# Fitting a helical minibinder to a phage-related protein

A phenylalanine juts from one helix of the target, a bacterial phage-related protein. Leucines lie nearby, with charged side chains and a strand bordering the site. The binder is an 80-residue helical miniprotein. All structures and binding outcomes here are computed, and none has been checked by experiment.

Target sequence: MGKYIVLYYRDYKGKSEVLNFILKANEPCQAKIFNQIDHLKEYGLSGHNPSLRKLSGTPLWEARILGKDNIRLFCATIDSKVVIFHVFFKKRQKTPSQEISIALIRYKDLVDR

Starting binder: MRRARRGELLAEAREIVERLAAENPEPSIEGYDRILNEANDRARELRREGGLTRRERARLLAGMLLIANRRFERAVAAAR

In silico complex, binder last:
């Protein structure tokens, strides 16, 4: 059993766009995502992991999943649990503000419940 | 052999989710989050025991997540 619980964000109706993304991904992408989730379950969110970084000015952390298709997770710790708020394919450009805004809206939704 | 292994993994995914769902019959967000987290823990255990490759673990876990999520969606639809 890992040391941390990892959850997938769900809206008030119980729908998880995070889970939908993961389940639609091809098997190699799924394996890489689950490998990162295993690491989150074992170690949580930490600056010691080079695949993780804190997004300045927010409660969010970014996890990088490198490969043929670059994937990013936006996560935060809430009540000792790691919640994945957003997952997306990273384009060559900088992290788009829209993806950060999606994760922040979901973070606020969960915290305000 | 691998095709038979795949069929075994899908059957195992269904069995695990059905057991977890029986232990958590309410269609609450918290109950389904628990099922998903326990499914992940079970897949990790099976991989550590040496019974699964990385790809097989991913397939098992994805199957469990899909089955559990569909059960939740059906339960919510039935409750409306």
């Amino acid at each position: 059993m890992g040391k941390y619980i990892v959850l997938y964000y769900r809206d008030y109706k119980g729908k998880s766009e995070v889970l939908n993304f993961i389940l639609k991904a091809n098997e190699p992408c799924q394996a890489k995502i689950f490998n990162q989730i295993d690491h989150l379950k074992e170690y949580g969110l930490s600056g010691h992991n080079p695949s993780l970084r804190k997004l300045s000015g927010t409660p969010l952390w970014e996890a990088r999943i490198l490969g043929k298709d670059n994937i990013r997770l936006f996560c935060a710790t809430i009540d000792s649990k790691v919640v994945i708020f957003h997952v997306f394919f990273k384009k060559r450009q900088k992290t788009p503000s829209q993806e950060i805004s999606i994760a922040l809206i979901r973070y606020k939704d969960l915290v305000d419940r | 052999m691998r095709r038979a292994r795949r069929g075994e993994l899908l059957a195992e995914a269904r069995e695990i989710v059905e057991r977890l769902a029986a232990e958590n019959p309410e269609p609450s967000i918290e109950g389904y989050d628990r099922i998903l987290n326990e499914a992940n823990d079970r897949a990790r255990e099976l991989r550590r025991e040496g019974g699964l490759t990385r790809r097989e673990r991913a397939r098992l876990l994805a199957g469990m997540l899909l089955i559990a999520n569909r059960r939740f969606e059906r339960a919510v639809a039935a409750a409306r």

The binder's helix 3 covers the target's Phe34, Leu19 and Leu23, while helix 2 runs along the target's strand and Lys41. Every substitution is in the binder, and each design is compared with the baseline, the best design up to that point.

## 1. A62N

Problem: What does A62N, in helix 3, do?

Solution: It is predicted to weaken binding sharply. The binder's Ala62 rests against the target's Phe34, and with asparagine no reliable complex emerges. A larger, polar group probably fits poorly in this tight, greasy spot.

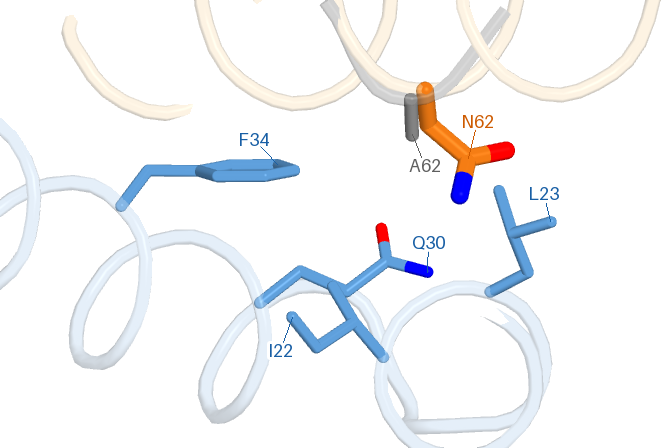
A62N beside the target's Leu23, Gln30 and Phe34, with the old side chain gray, the new one orange and target residues blue. Only one of the repeated predictions is pictured each time, with dashes for its possible hydrogen bonds; the text goes by what most predictions agree on, which may be fewer bonds.

## 2. D33G/R54T/F72Y

Problem: How does D33G/R54T/F72Y, spanning helices 2 and 3, fare?

Solution: The modelled interface is about as good as before. Gly33 gives up the aspartate's salt bridge to the target's Arg10 and only grazes its Leu7. Thr54 draws back from the target's Ala31, while Tyr72 keeps the contact with the target's Gly14 and reaches Arg10. Losses and gains may cancel, and the baseline stays.

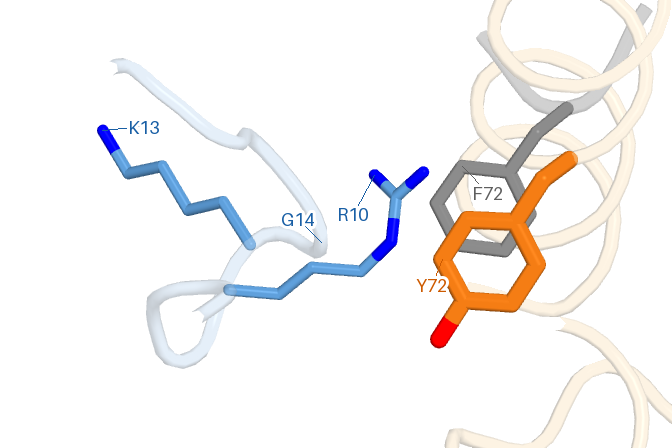
F72Y with the target's Arg10, Lys13 and Gly14.

## 3. R55Q/R57M/L65F

Problem: What follows from R55Q/R57M/L65F, all in helix 3?

Solution: The predicted effect is strongly negative, and the binder's placement becomes uncertain. In the baseline, Arg55 brushes the target's Glu27, Arg57 pairs with its Asp38, and Leu65 nestles against its Leu19 and Phe34. Lost charge or crowding by the new ring could be responsible.

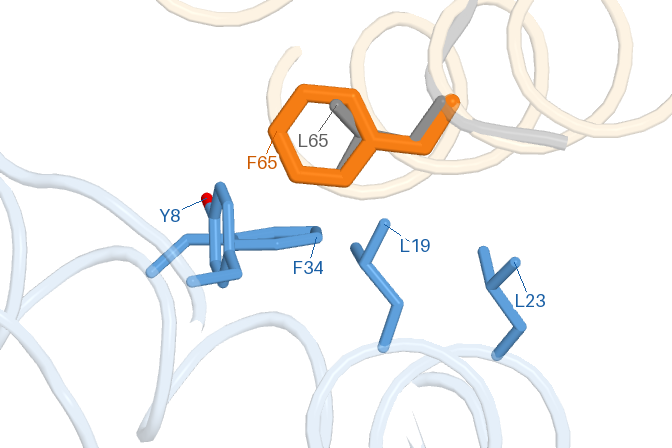
L65F, laid onto the earlier design's pose, near the target's Tyr8, Leu19, Leu23 and Phe34.

## 4. R6K

Problem: Does R6K, in helix 1, matter?

Solution: Predicted binding is essentially unchanged, so the baseline stands. The binder's Arg6 only skims the target's Glu27, and lysine keeps the charge without making a lasting contact.

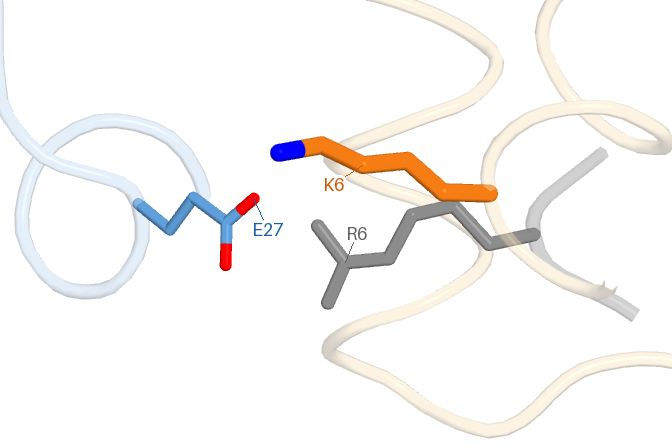
R6K and the target's Glu27.

## 5. R44W/R54L/A62I

Problem: What happens with R44W/R54L/A62I, across helices 2 and 3?

Solution: The modelled interface deteriorates severely, leaving no dependable pose. Tryptophan cannot reproduce the salt bridges from the binder's Arg44 to the target's Asp38 and Glu42. Leucine replaces an arginine lying against the target's Ala31, and isoleucine adds bulk beside its Phe34. Any of these could contribute.

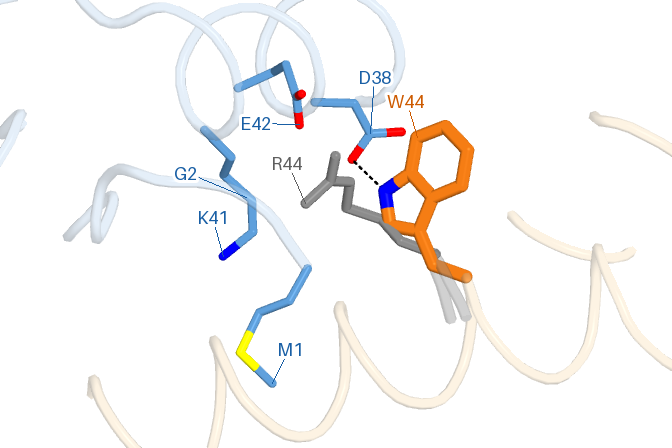
R44W near the target's Asp38, Lys41 and Glu42.

## 6. A62F

Problem: What is the effect of A62F, in helix 3?

Solution: Binding is predicted to weaken greatly. The alanine's contact with the target's Phe34 gives way to an unresolved pose. Since polar and aromatic replacements both fare badly, size is the likely limit at position 62.

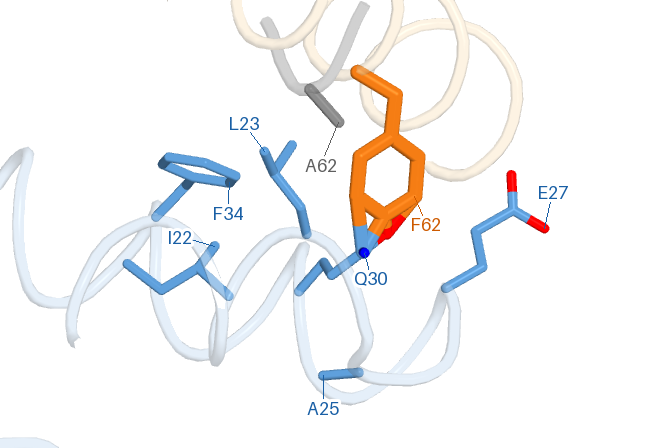
A62F among the target's Leu23, Glu27, Gln30 and Phe34.

## 7. L36I

Problem: How does helix 2 respond to L36I?

Solution: The predicted effect is large and negative. The binder's Leu36 lies against Tyr8 of the target's strand, but the isoleucine version finds no convincing position. Branching closer to the backbone may spoil the fit or strain the helix, despite equal size.

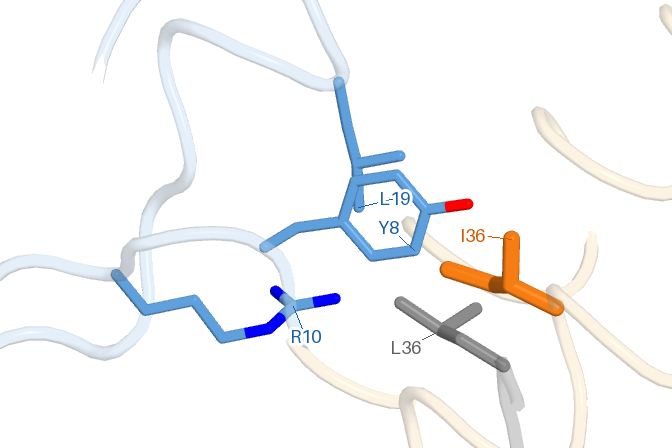
L36I with the target's Tyr8, Arg10 and Leu19.

## 8. N40D

Problem: What comes of N40D, in helix 2?

Solution: The modelled interface deteriorates markedly, with no trustworthy pose. The binder's Asn40 touches the target's Lys41, so an acid might seem suitable. However, that lysine already pairs with the binder's Asp41, and the target's Asp38 is close. Another negative charge may be repelled.

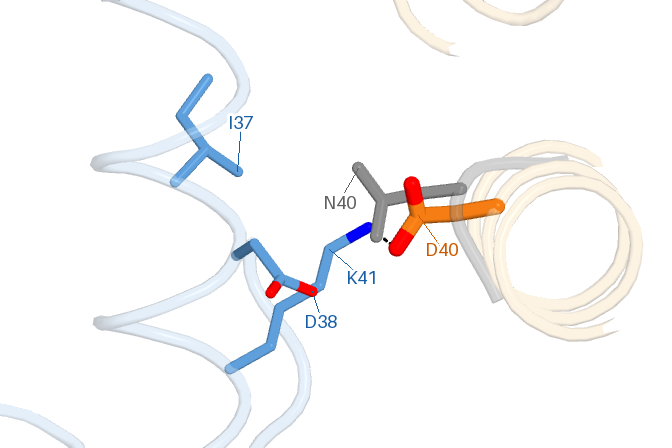
N40D beside the target's Ile37, Asp38 and Lys41.

## 9. F72W

Problem: What does F72W, late in helix 3, do?

Solution: It is predicted to strengthen binding and becomes the baseline. Phenylalanine merely rests on the target's Gly14, whereas tryptophan hydrogen-bonds to that loop residue's backbone through its ring NH, a plausible source of the gain. The binder's Tyr32 and Arg59 also settle against the target's Arg10 and Glu27, respectively, while the binder's Asn69 loses its hydrogen bond to Arg10.

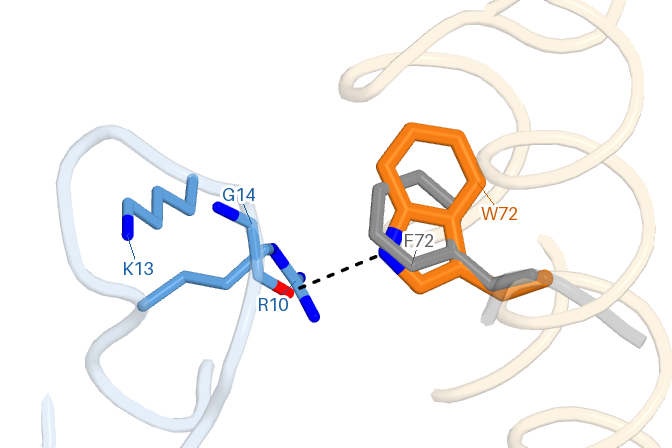
F72W with the target's Arg10, Lys13 and Gly14.

## 10. Y32S

Problem: How does Y32S, in helix 2, fare?

Solution: The modelled interface improves, and Ser32 joins Trp72 in the baseline. Where tyrosine leaned on the target's Arg10, serine forms a hydrogen bond to it. The binder's Leu36 also reaches the target's Leu19, suggesting that the smaller side chain allows a closer fit.

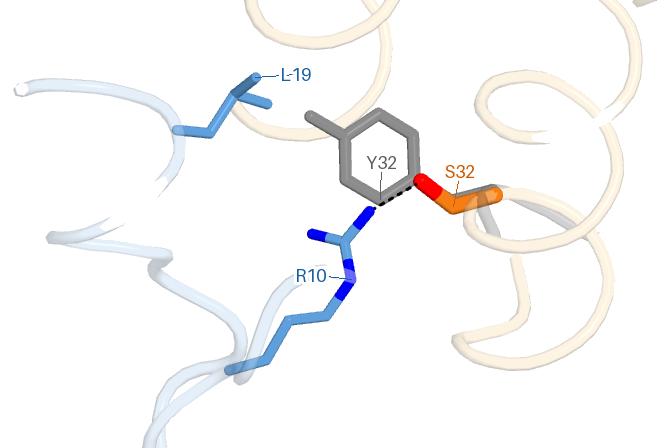
Y32S near the target's Arg10 and Leu19.

## 11. N69E

Problem: What follows from N69E, in helix 3?

Solution: The predicted effect is neutral, and the substitution is set aside. Glutamate keeps the asparagine's contact with the target's Leu19 and adds a salt bridge to its Arg10, while the binder's Ile29 meets the target's Gly14. The cost of shedding water may offset the new charge pairing.

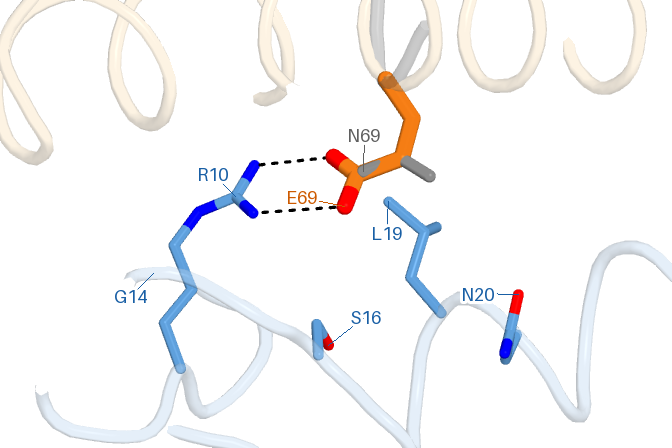
N69E with the target's Arg10, Ser16 and Leu19.

## 12. E45P

Problem: What happens with E45P, in helix 2?

Solution: Predicted binding weakens substantially. The binder's Glu45 hardly reaches the target's Met1, proline makes no stable contact, and the binder's Arg54 gains one with the target's Ala31. These shifts do not explain the loss. Proline probably distorts the helix next to the binder's Arg44.

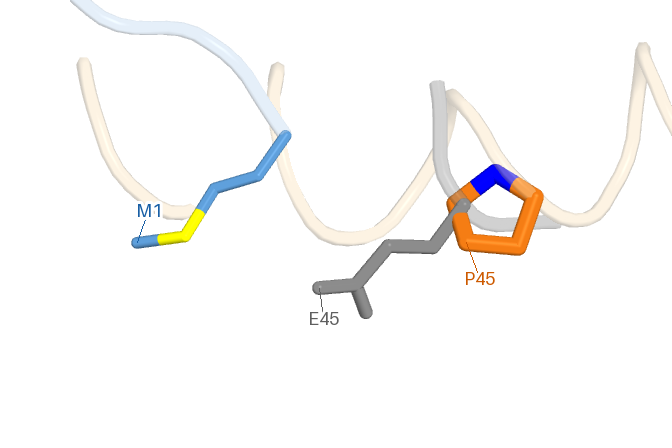
E45P and the target's Met1.

## 13. L36Q/N40V/N69F

Problem: How does L36Q/N40V/N69F, in helices 2 and 3, perform?

Solution: The modelled interface deteriorates badly, and no clear binding arrangement remains. Gln36 puts a polar group where leucine met the target's Tyr8 and Leu19. Val40 removes an amide beside the target's Lys41, and Phe69 adds bulk beside its Leu19. Their individual effects cannot be separated.

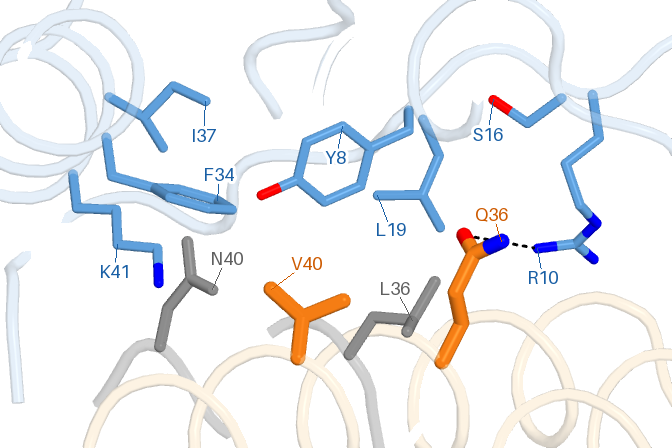
L36Q and N40V near the target's Tyr8, Leu19, Phe34 and Lys41.

## 14. E38Q

Problem: Does E38Q, in helix 2, make a difference?

Solution: The modelled interface holds level, and the baseline is retained. Neither side chain at binder position 38 engages the target steadily. A salt bridge appears between the binder's Arg47 and the target's Asp38, without evident benefit.

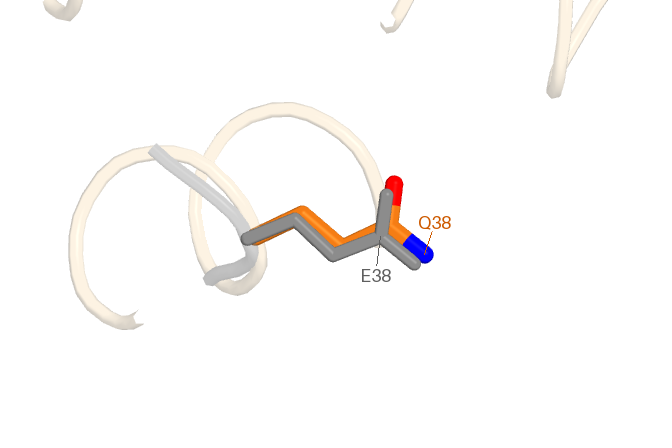
E38Q, with no target residue close enough to be drawn.

## 15. E45Q

Problem: What is the effect of E45Q, in helix 2?

Solution: Binding is expected to stay about the same, so Glu45 remains. Its faint contact with the target's Met1 disappears, as does the packing of the binder's Trp72 against the target's Gly14. Tolerance of glutamine supports the inference that proline's trouble here lies in the backbone.

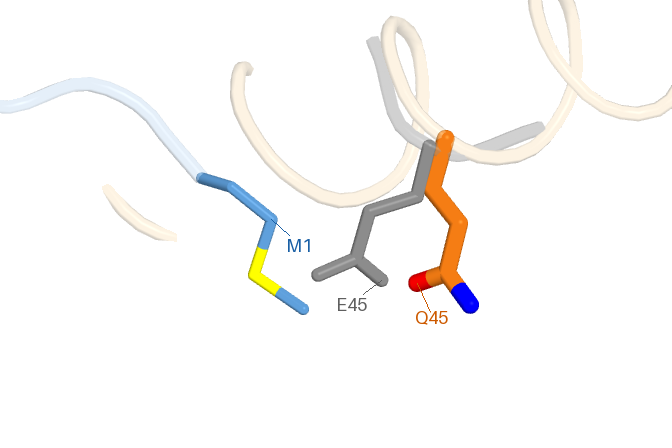
E45Q and the target's Met1.

## 16. E12L/N40T/N69E

Problem: What does E12L/N40T/N69E, one substitution per helix, do?

Solution: The predicted effect is positive, and all three are kept. Position 12 has no sustained target contact before or after. Thr40 touches the target's Lys41 as asparagine did, remaining polar and uncharged. Glu69 again pairs with the target's Arg10 and touches its Leu19. The binder's Ala58 and Trp72 lose packing against the target's Phe34 and Gly14, respectively. Because N69E alone is neutral, the gain presumably involves the other substitutions, though the contacts do not reveal how.

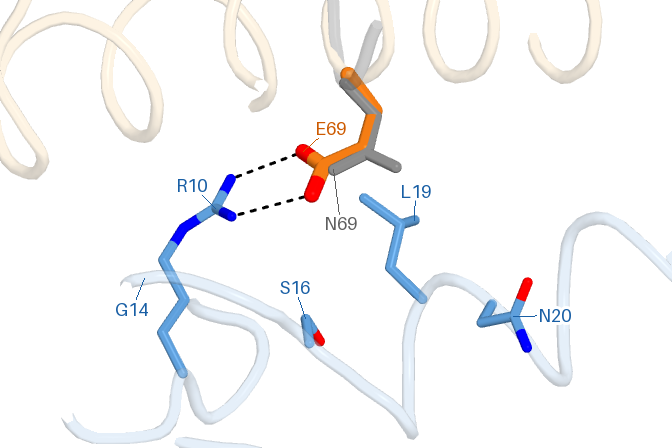
N69E with the target's Arg10, Gly14 and Leu19.

## The resulting binder

The best design carries E12L/Y32S/N40T/N69E/F72W. It is predicted to bind far better than the starting binder, with a confidently modelled interface.

Final binder: MRRARRGELLALAREIVERLAAENPEPSIEGSDRILNEATDRARELRREGGLTRRERARLLAGMLLIAERRWERAVAAAR

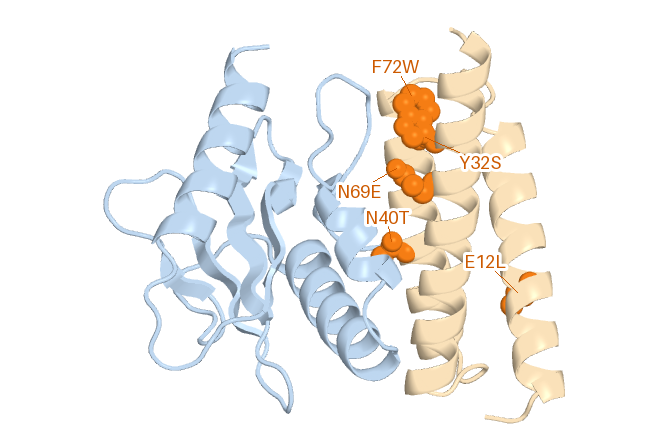
The final complex, with the target pale blue, the binder pale orange and side chains that differ from the start as orange spheres.

## What this target wants

The predictions favor a snug nonpolar center. The binder's Leu61, Ala62, Leu65 and Leu66 cover the target's Phe34, Leu19 and Leu23, and the binder's Leu36 meets the target's Tyr8. Position 62 appears to need a very small side chain, and position 36 the shape of leucine.

Complementary polar groups surround this center. The binder's Arg44, Arg57 and Arg59 pair with the target's Glu42, Asp38 and Glu27, respectively. The binder's Asn37 hydrogen-bonds to the target's Val6 backbone and Lys41, which also pairs with the binder's Asp41. Acids at binder positions 33 and 69 meet the target's Arg10, although neither is shown to be essential.

The models also favor tryptophan at 72, bonded to the target's Gly14 backbone, and serine at 32, although its hydrogen bond does not persist in the final complex. A neutral polar residue suits position 40. They disfavor bulk at 62, isoleucine at 36, aspartate at 40 and proline at 45 within helix 2.